# Side-chain substitutions in a nanobody against phosphoglycolate phosphatase

A protein surface that mixes hydrocarbon with amides and charged groups poses a problem of balance: a binder must cover nonpolar patches while compensating any polar groups it takes out of water. The target here, phosphoglycolate phosphatase from Gammaproteobacteria, presented such a surface to a 115-residue nanobody. Every structure and binding outcome below came from computation rather than experiment.

Target sequence: MSYDSIRALFQGRWPALILFDLDGTLVDSVPDLTFAVDAMLRRMGRAPAGEENVRKWVGNGATMLLRRALANENGESESTADPQVGDALLQQAVQLFNEEYSHYNGTHARLYDGVVETLQDWRTEGAQLAVVTNKPKGFADPLLELLGIHSYFAMIIGGDCLPERKPHPAPLLYVAEQLHLPVSQTLMVGDSRNDVLAALAAGMRVIARRGGYNYGEPIEASHPDFVFDHYGRSGFV

Starting nanobody: QLQLVESGGGLVQAGGSMRLSCAASRNTTGEPVGWHRQAPGKQRELVAKIFTDETDYADSVKGRFTISRDNTKNTVYLQMNSLKVEDTAVYYCAAFFWLSAEYYWGQGTQVTVSS

Structure prediction before any mutation:
Amino acid sequence: MSYDSIRALFQGRWPALILFDLDGTLVDSVPDLTFAVDAMLRRMGRAPAGEENVRKWVGNGATMLLRRALANENGESESTADPQVGDALLQQAVQLFNEEYSHYNGTHARLYDGVVETLQDWRTEGAQLAVVTNKPKGFADPLLELLGIHSYFAMIIGGDCLPERKPHPAPLLYVAEQLHLPVSQTLMVGDSRNDVLAALAAGMRVIARRGGYNYGEPIEASHPDFVFDHYGRSGFV
Amino acid sequence: QLQLVESGGGLVQAGGSMRLSCAASRNTTGEPVGWHRQAPGKQRELVAKIFTDETDYADSVKGRFTISRDNTKNTVYLQMNSLKVEDTAVYYCAAFFWLSAEYYWGQGTQVTVSS
């Protein structure tokens, strides 16, 4: 059946505008992050972290990812403890990571299963689609192009596009305003509390993908209107 | 932690030119850096942004303003040409460290364009 859980949020109608987060929502970014982290660690004379560790660590935010990568001498991961890393060492790591990530962005990341089908279906139902991400626009655009989905989106808002970013509602409201579409007919799709809080503050409906990058917390705690496990028609019954 | 220091502002005649500098206390290579401005009674707005080799400008300044970066000096410049009275504002430099979700702002520099 065609996406009944979505229609239920809009009194049986289809939303006019659908906003998407990027990392953890549409794209599994962990492979790219792993290559960049491991290149950073190599340049700092350290053992690589590997994808399994990066996947565990990314759930607590990007700064925590780098702190854990720097503390990874025995391969241990403690999701409840913050490793102590000196400011100068962390600054060096951030600089090196950004240099490496500029090269790896879009090279190994993959769309989650069912994303393309879902974007096609939702456009066919009549929605305009947009991306609202805290990632810089200069990284978001090439990633979307390389993954072959940029053309689905009428607008892409990066974290550097406006003075405010999620969980502030301004970037969500900005898209609705620019496209002349009503907040009451807008759906936010995300994976973290930043997405849910931004949408609720904007007065928009919000659904969230389970298993994204949500600071080590279950996304249900932020009270999205619906939580889904996968894309495709069967994900929204 | 990160300090951004703007300089180069002041009084200039309409039609004139001025260059603003934003010196960072540490390397901002690979991060978005931009200039924002706030005119009296108005909201702060993005004027120009540089990220990697890409630049972006507000429509109101396209063709008149140029943003550039000297990574050896940790400095970002805003060259402002053909200045208009409506360009009068406090200009702020900002750097966005997206991994930590941190925005750093300078204290601002006044630009006043007289007719």

Each step applied a mutation to the incumbent, the best design up to that point. Residues are numbered sequentially along each chain, not by an antibody scheme.

## 1. Leu99Gln

The binder bearing Leu99Gln was predicted to engage the target less tightly than the starting design, which remained the incumbent. The mutation exchanged a branched hydrocarbon in CDR3, the third binding loop, for a polar amide. Neither design could be placed reliably on the target, so no particular contact explained the decline.

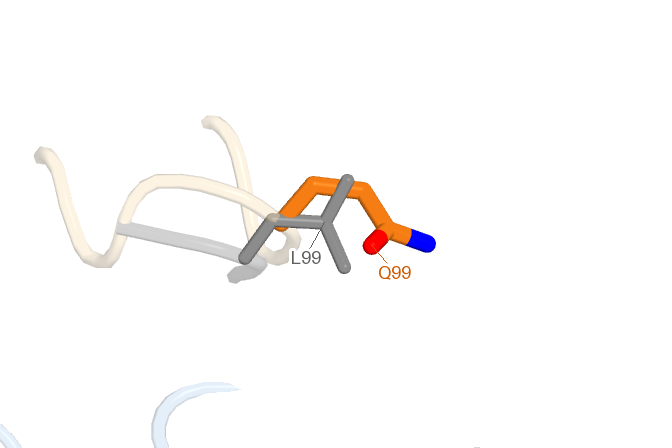
Leu99Gln, with the old binder laid onto the new pose and no target residue near enough to draw; close-ups show the old side chain in gray, the new in orange and target residues in blue. Only one of the repeated predictions is pictured each time, with dashes for its possible hydrogen bonds; the text follows the consensus of the predictions, so the two can differ.

## 2. Glu31Tyr

With Glu31Tyr, the binder was expected to bind less readily, and the mutation was dropped. CDR1 lost a negative charge and gained a bulky phenol ring. The binding geometry was uncertain before and after, leaving open which change mattered.

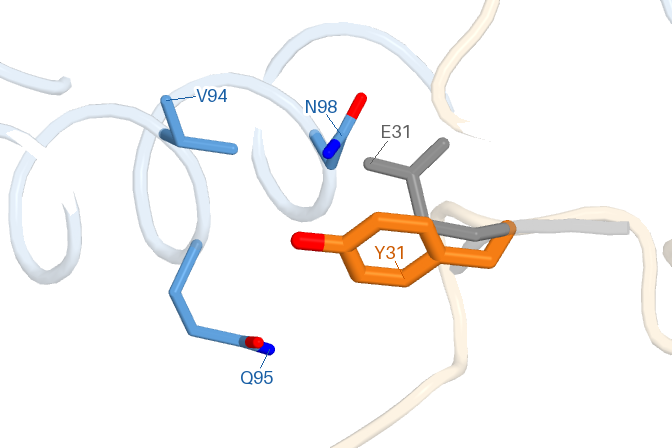
Glu31Tyr with target Val94, Gln95 and Asn98.

## 3. Leu99Tyr

In this binder, Leu99Tyr reduced predicted binding. Tyrosine offered more nonpolar surface than glutamine had, but in a flat, larger side chain tipped with a hydroxyl. Leucine was kept, although no dependable model of the complex showed why it was preferred.

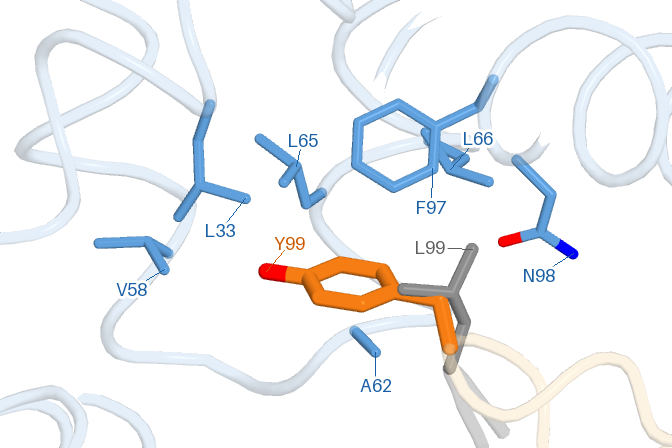
Leu99Tyr with target residues including Ala62, Leu65, Leu66 and Phe97.

## 4. Phe96Ser

The Phe96Ser mutant was expected to bind less avidly than the incumbent and was set aside. A large aromatic side chain in CDR3 gave way to a small alcohol. Lost hydrophobic surface was a plausible cause, but the binder's placement was too uncertain to confirm it.

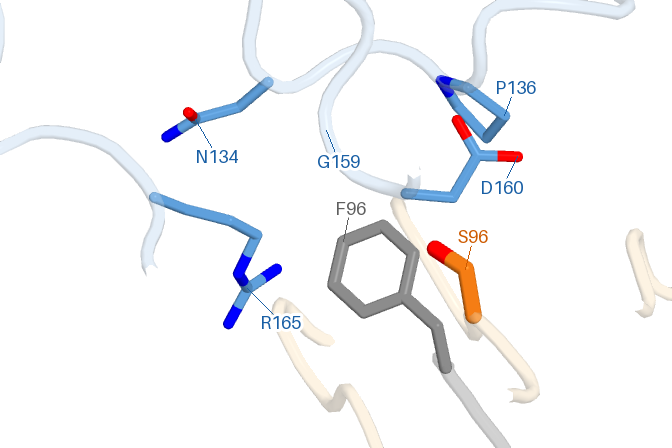
Phe96Ser with target Asn134, Pro136, Gly159, Asp160 and Arg165.

## 5. Phe96Gly

Introduced into this binder, Phe96Gly was a setback for predicted binding. Glycine removed the side chain altogether and allowed the backbone more freedom. Again no contacts could be trusted, though the results with serine and glycine together suggested that the ring was useful. Phe96 stayed.

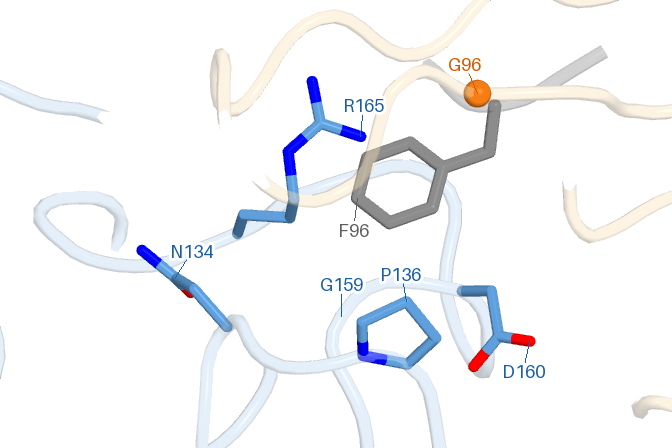
Phe96Gly with target Asn134, Pro136, Gly159, Asp160 and Arg165.

## 6. Phe51Tyr

The binder bearing Phe51Tyr was modelled as engaging the target less tightly than the incumbent and was not kept. This CDR2 mutation added only a hydroxyl to the ring. Such a group is costly to bury without a partner, but neither model established whether that applied here.

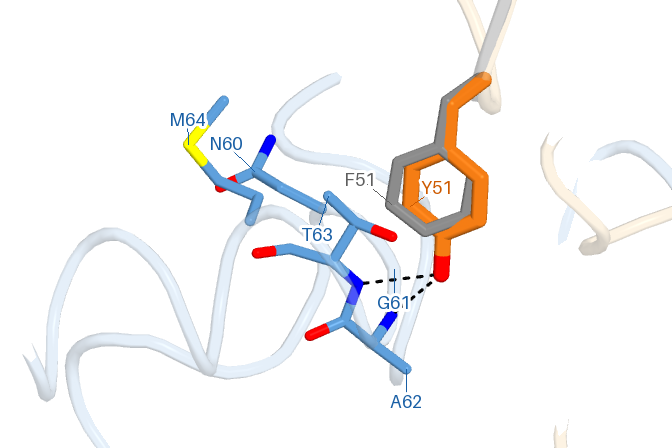
Phe51Tyr, with the old binder laid onto the new pose, and target residues Asn60 through Met64.

## 7. Pro32His

Carrying Pro32His, the binder was predicted to bind less readily, so proline was retained. Histidine released a backbone constraint in CDR1 and added a larger, polar ring. Without a settled orientation for either design, the loss could not be traced to the interface.

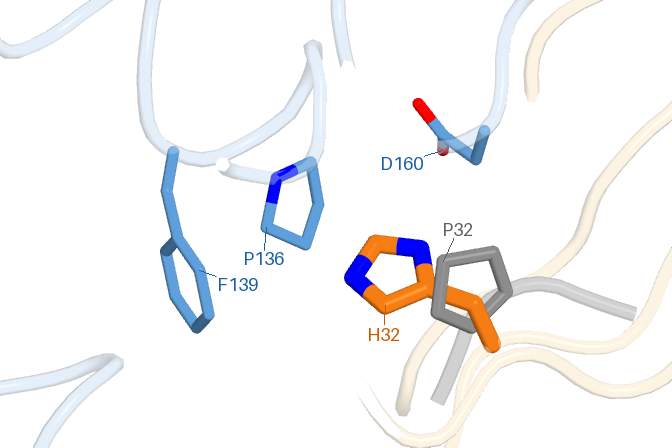
Pro32His with target Pro136, Phe139 and Asp160.

## 8. Trp98Ile

Trp98Ile reduced computed binding, and the starting design was still the incumbent. Isoleucine kept this CDR3 position hydrophobic but lacked the broad face and hydrogen-bond donor of the indole. Hydrophobicity alone therefore seemed insufficient, although the contacts remained unresolved.

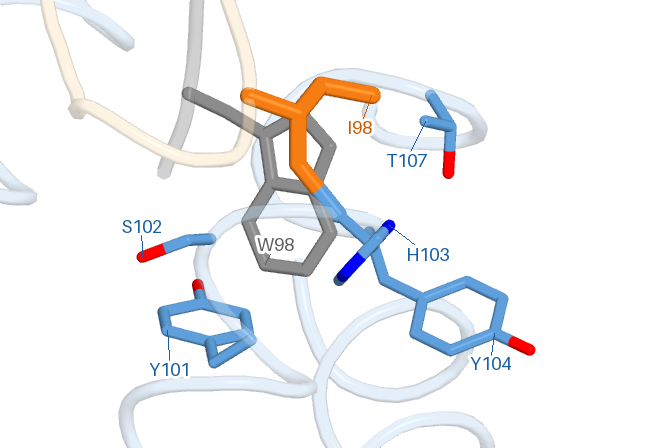
Trp98Ile, with the old binder laid onto the new pose, and target residues including Tyr101, His103 and Tyr104.

## 9. Phe97Glu

The Phe97Glu mutant was expected to bind far more avidly than the starting design and became the incumbent. The binder now had a well-defined position on the target, in which its Glu97, in CDR3, only grazed target Gln91 and Val94.

Such marginal contact did not explain so large a gain. One possibility was that the phenyl ring had obstructed this approach or favored another loop shape, whereas a flexible carboxylate could remain in water at the edge of the interface.

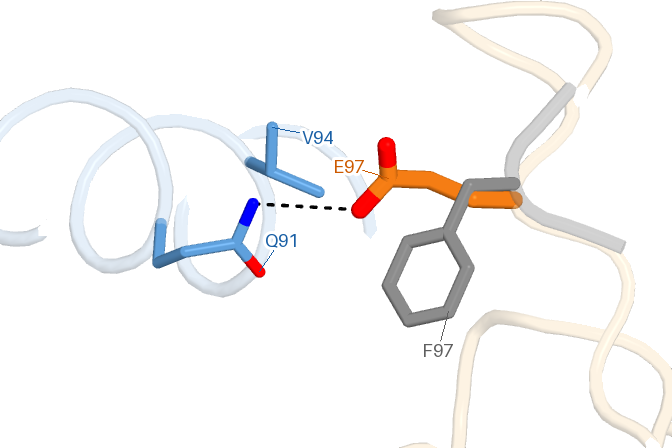
Binder mutation Phe97Glu with target Gln91 and Val94.

## 10. Thr52Leu

Added to the new incumbent, Thr52Leu was an improvement for predicted binding and was carried forward with Phe97Glu. Thr52 in CDR2 had made no persistent contact, whereas leucine packed against target Phe139. The longer, nonpolar side chain probably reached an aromatic surface that threonine could not cover.

Elsewhere, binder Arg26 gained packing against target Val94, while binder Tyr103 lost its hydrogen bond to the backbone of target Asp160. The benefit may thus have included a wider adjustment of the interface.

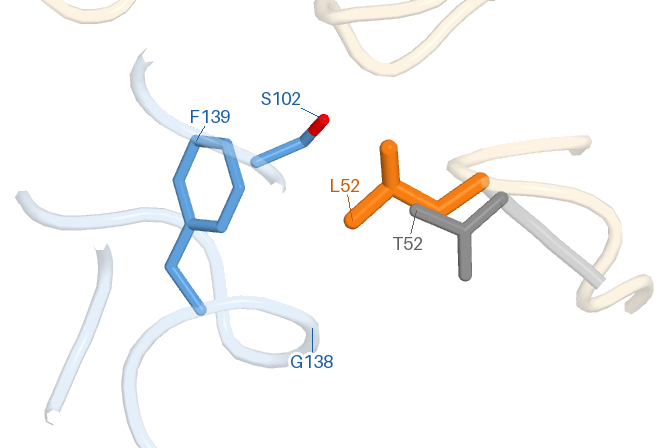
Thr52Leu with target Ser102, Gly138 and Phe139.

## 11. Leu52Arg

The binder bearing Leu52Arg was predicted to engage the target far less tightly than the incumbent. Where leucine had rested against target Phe139, arginine merely brushed that residue and neighboring Gly138. Length alone was apparently not enough, and a strongly hydrated guanidinium group was probably a poor match for this nonpolar patch. Leu52 was retained.

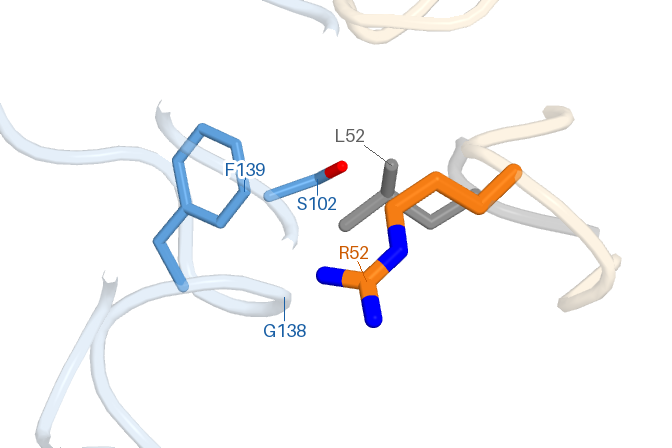
Leu52Arg with target Ser102, Gly138 and Phe139.

## 12. Leu99Met

With Leu99Met, the binder was expected to bind less readily, and the incumbent stood. Leucine had packed against target Leu66 and Phe97; methionine kept the latter contact but exchanged Leu66 for Ala62. Binder Tyr103 regained its hydrogen bond to the target Asp160 backbone, without offsetting the loss. Since glutamine and tyrosine had also fared worse in the starting design, this position appeared to favor the compact, branched hydrocarbon of leucine.

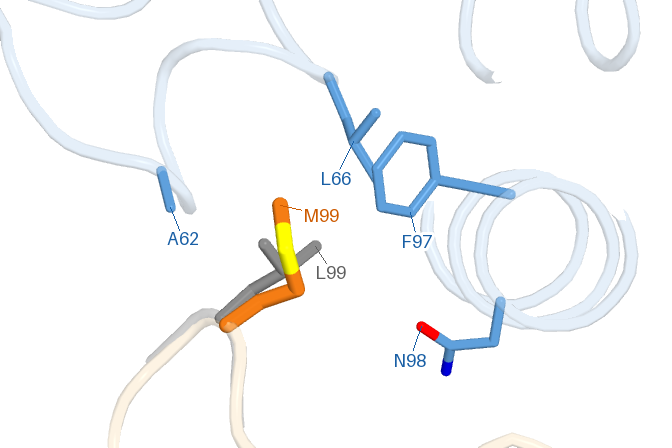
Leu99Met with target Ala62, Leu66, Phe97 and Asn98.

## 13. Phe96Asp

In this binder, Phe96Asp sharply reduced predicted binding and was rejected. The phenyl ring had lain against target Pro136, Gly159, Asp160 and Arg165, whereas the mutant could no longer be positioned with confidence. Aspartate removed a broad packing surface and may also have been repelled by target Asp160, despite the nearby arginine.

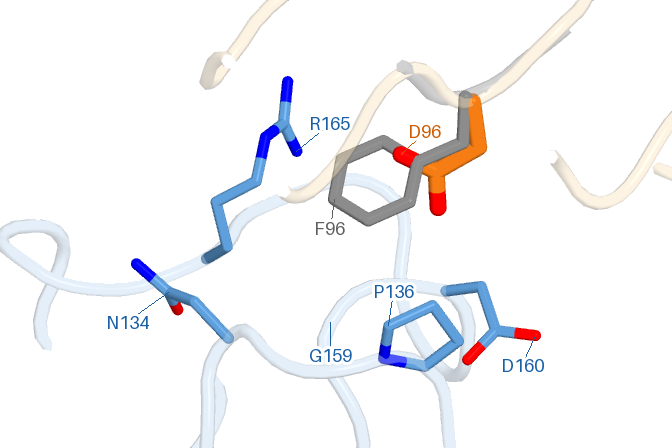
Phe96Asp, with the variant laid onto the earlier design's pose, and target Asn134, Pro136, Gly159, Asp160 and Arg165.

## 14. Pro32Leu

The Pro32Leu mutant was expected to bind far less avidly than the incumbent and was discarded. Proline had fitted against target Pro136 and Asp160, and with leucine no reliable binding mode remained. Together with the histidine result, this suggested that the position needed proline's small size, its backbone constraint, or both.

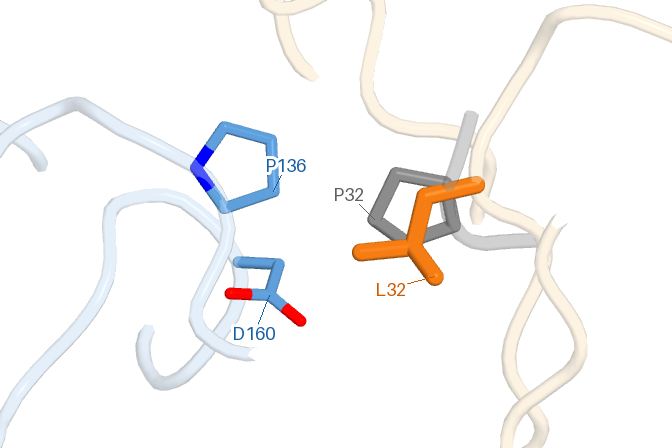
Pro32Leu with target Pro136 and Asp160.

## 15. Phe96Arg

Introduced into the incumbent, Phe96Arg was a major setback for computed binding. Arginine could in principle have paired with target Asp160, but the ring's packing on the target loops gave way to an ill-defined complex. Serine, glycine and both charges had all fallen short here, which pointed to loss of the aromatic ring as the common cause. Phenylalanine was kept.

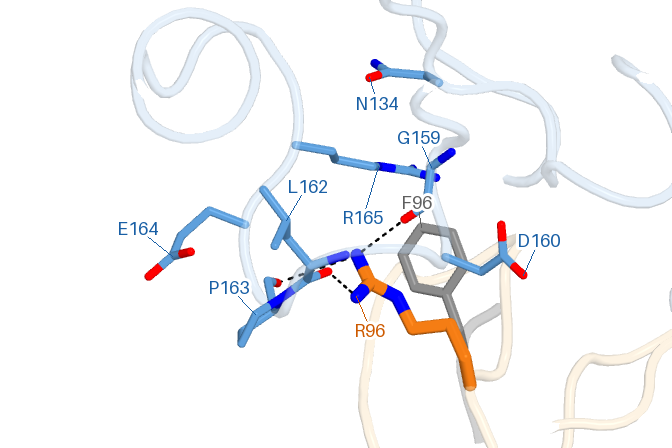
Phe96Arg with target residues including Asp160, Leu162, Glu164 and Arg165.

## 16. Asn27Gln

The binder bearing Asn27Gln was predicted to engage the target about as tightly as the incumbent, which was not replaced. Both versions of this CDR1 residue packed against target Gln95 and hydrogen-bonded to it through the binder backbone. Because that bond did not use the binder's side chain, an extra methylene presumably mattered little.

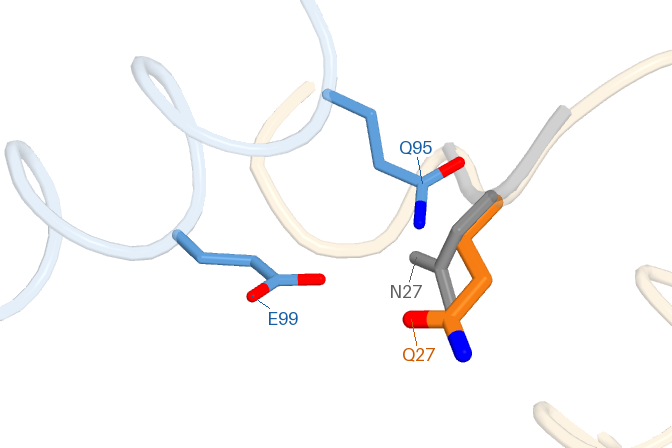
Asn27Gln with target Gln95 and Glu99.

## 17. Glu31Leu

Given Glu31Leu, the binder was modelled as binding less readily, and glutamate stayed. Its hydrogen bond to target Asn98 was replaced in the mutant by simple packing. Binder Thr29, Leu99 and Ala101 gained contacts with target Glu99, Ala62 and Arg165, respectively. However, the backbones of binder Gln1 and Asn27 lost their hydrogen bonds to target Asp87 and Gln95, and binder Arg26 no longer packed against target Val94.

The added packing apparently did not repay the lost polar bonds. A preference for glutamate's flexible acceptor group would also fit the earlier result with tyrosine.

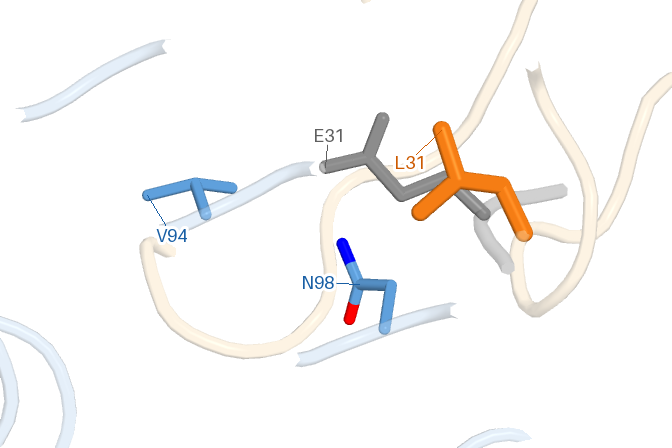
Glu31Leu with target Val94 and Asn98.

## The resulting design and the target's preferences

The best design was Thr52Leu/Phe97Glu, which was predicted to bind far better than the start and had a confidently modelled interface.

Final sequence: QLQLVESGGGLVQAGGSMRLSCAASRNTTGEPVGWHRQAPGKQRELVAKIFLDETDYADSVKGRFTISRDNTKNTVYLQMNSLKVEDTAVYYCAAFEWLSAEYYWGQGTQVTVSS

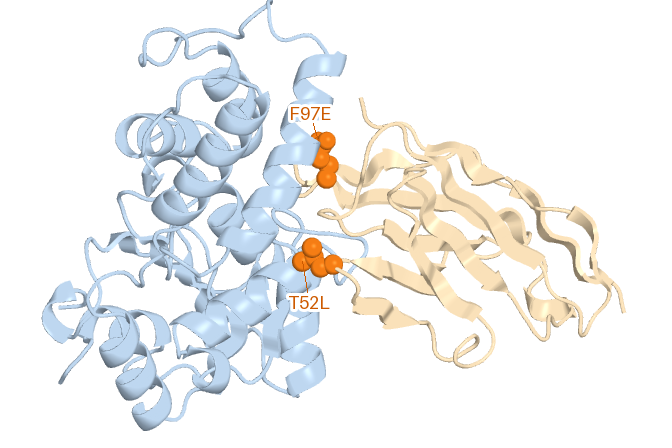
The whole final complex, with the target in pale blue, the binder in pale orange and the side chains that differ from the start as orange spheres.

The predictions favored a closely fitted nonpolar core. In CDR3, this meant an aromatic Phe96 against target Pro136, Gly159, Asp160 and Arg165, and a branched Leu99 against target Leu66 and Phe97. Binder Trp98 spanned target Phe97, Tyr101, Lys135, Pro136 and Phe139 while hydrogen-bonding to Asn98. A compact Pro32 in CDR1 met target Pro136 and Asp160, and the hydrophobic CDR2 pair Phe51 and Leu52 covered target Phe139.

Around this core, the models favored polar partners, notably binder Glu31 for target Asn98. Binder Lys49 formed a salt bridge with target Asp160, and binder Arg26 hydrogen-bonded to target Gln91, although neither was varied. Binder position 27 accepted either amide, and position 97 did much better with glutamate than phenylalanine despite making little contact.

The predictions argued against removing the binder's aromatic rings at 96 or 98, replacing Pro32, adding a hydroxyl at 51 or placing arginine at 52. They also disfavored reshaping Leu99, even conservatively, and trading the Glu31 hydrogen bond for nonpolar contact.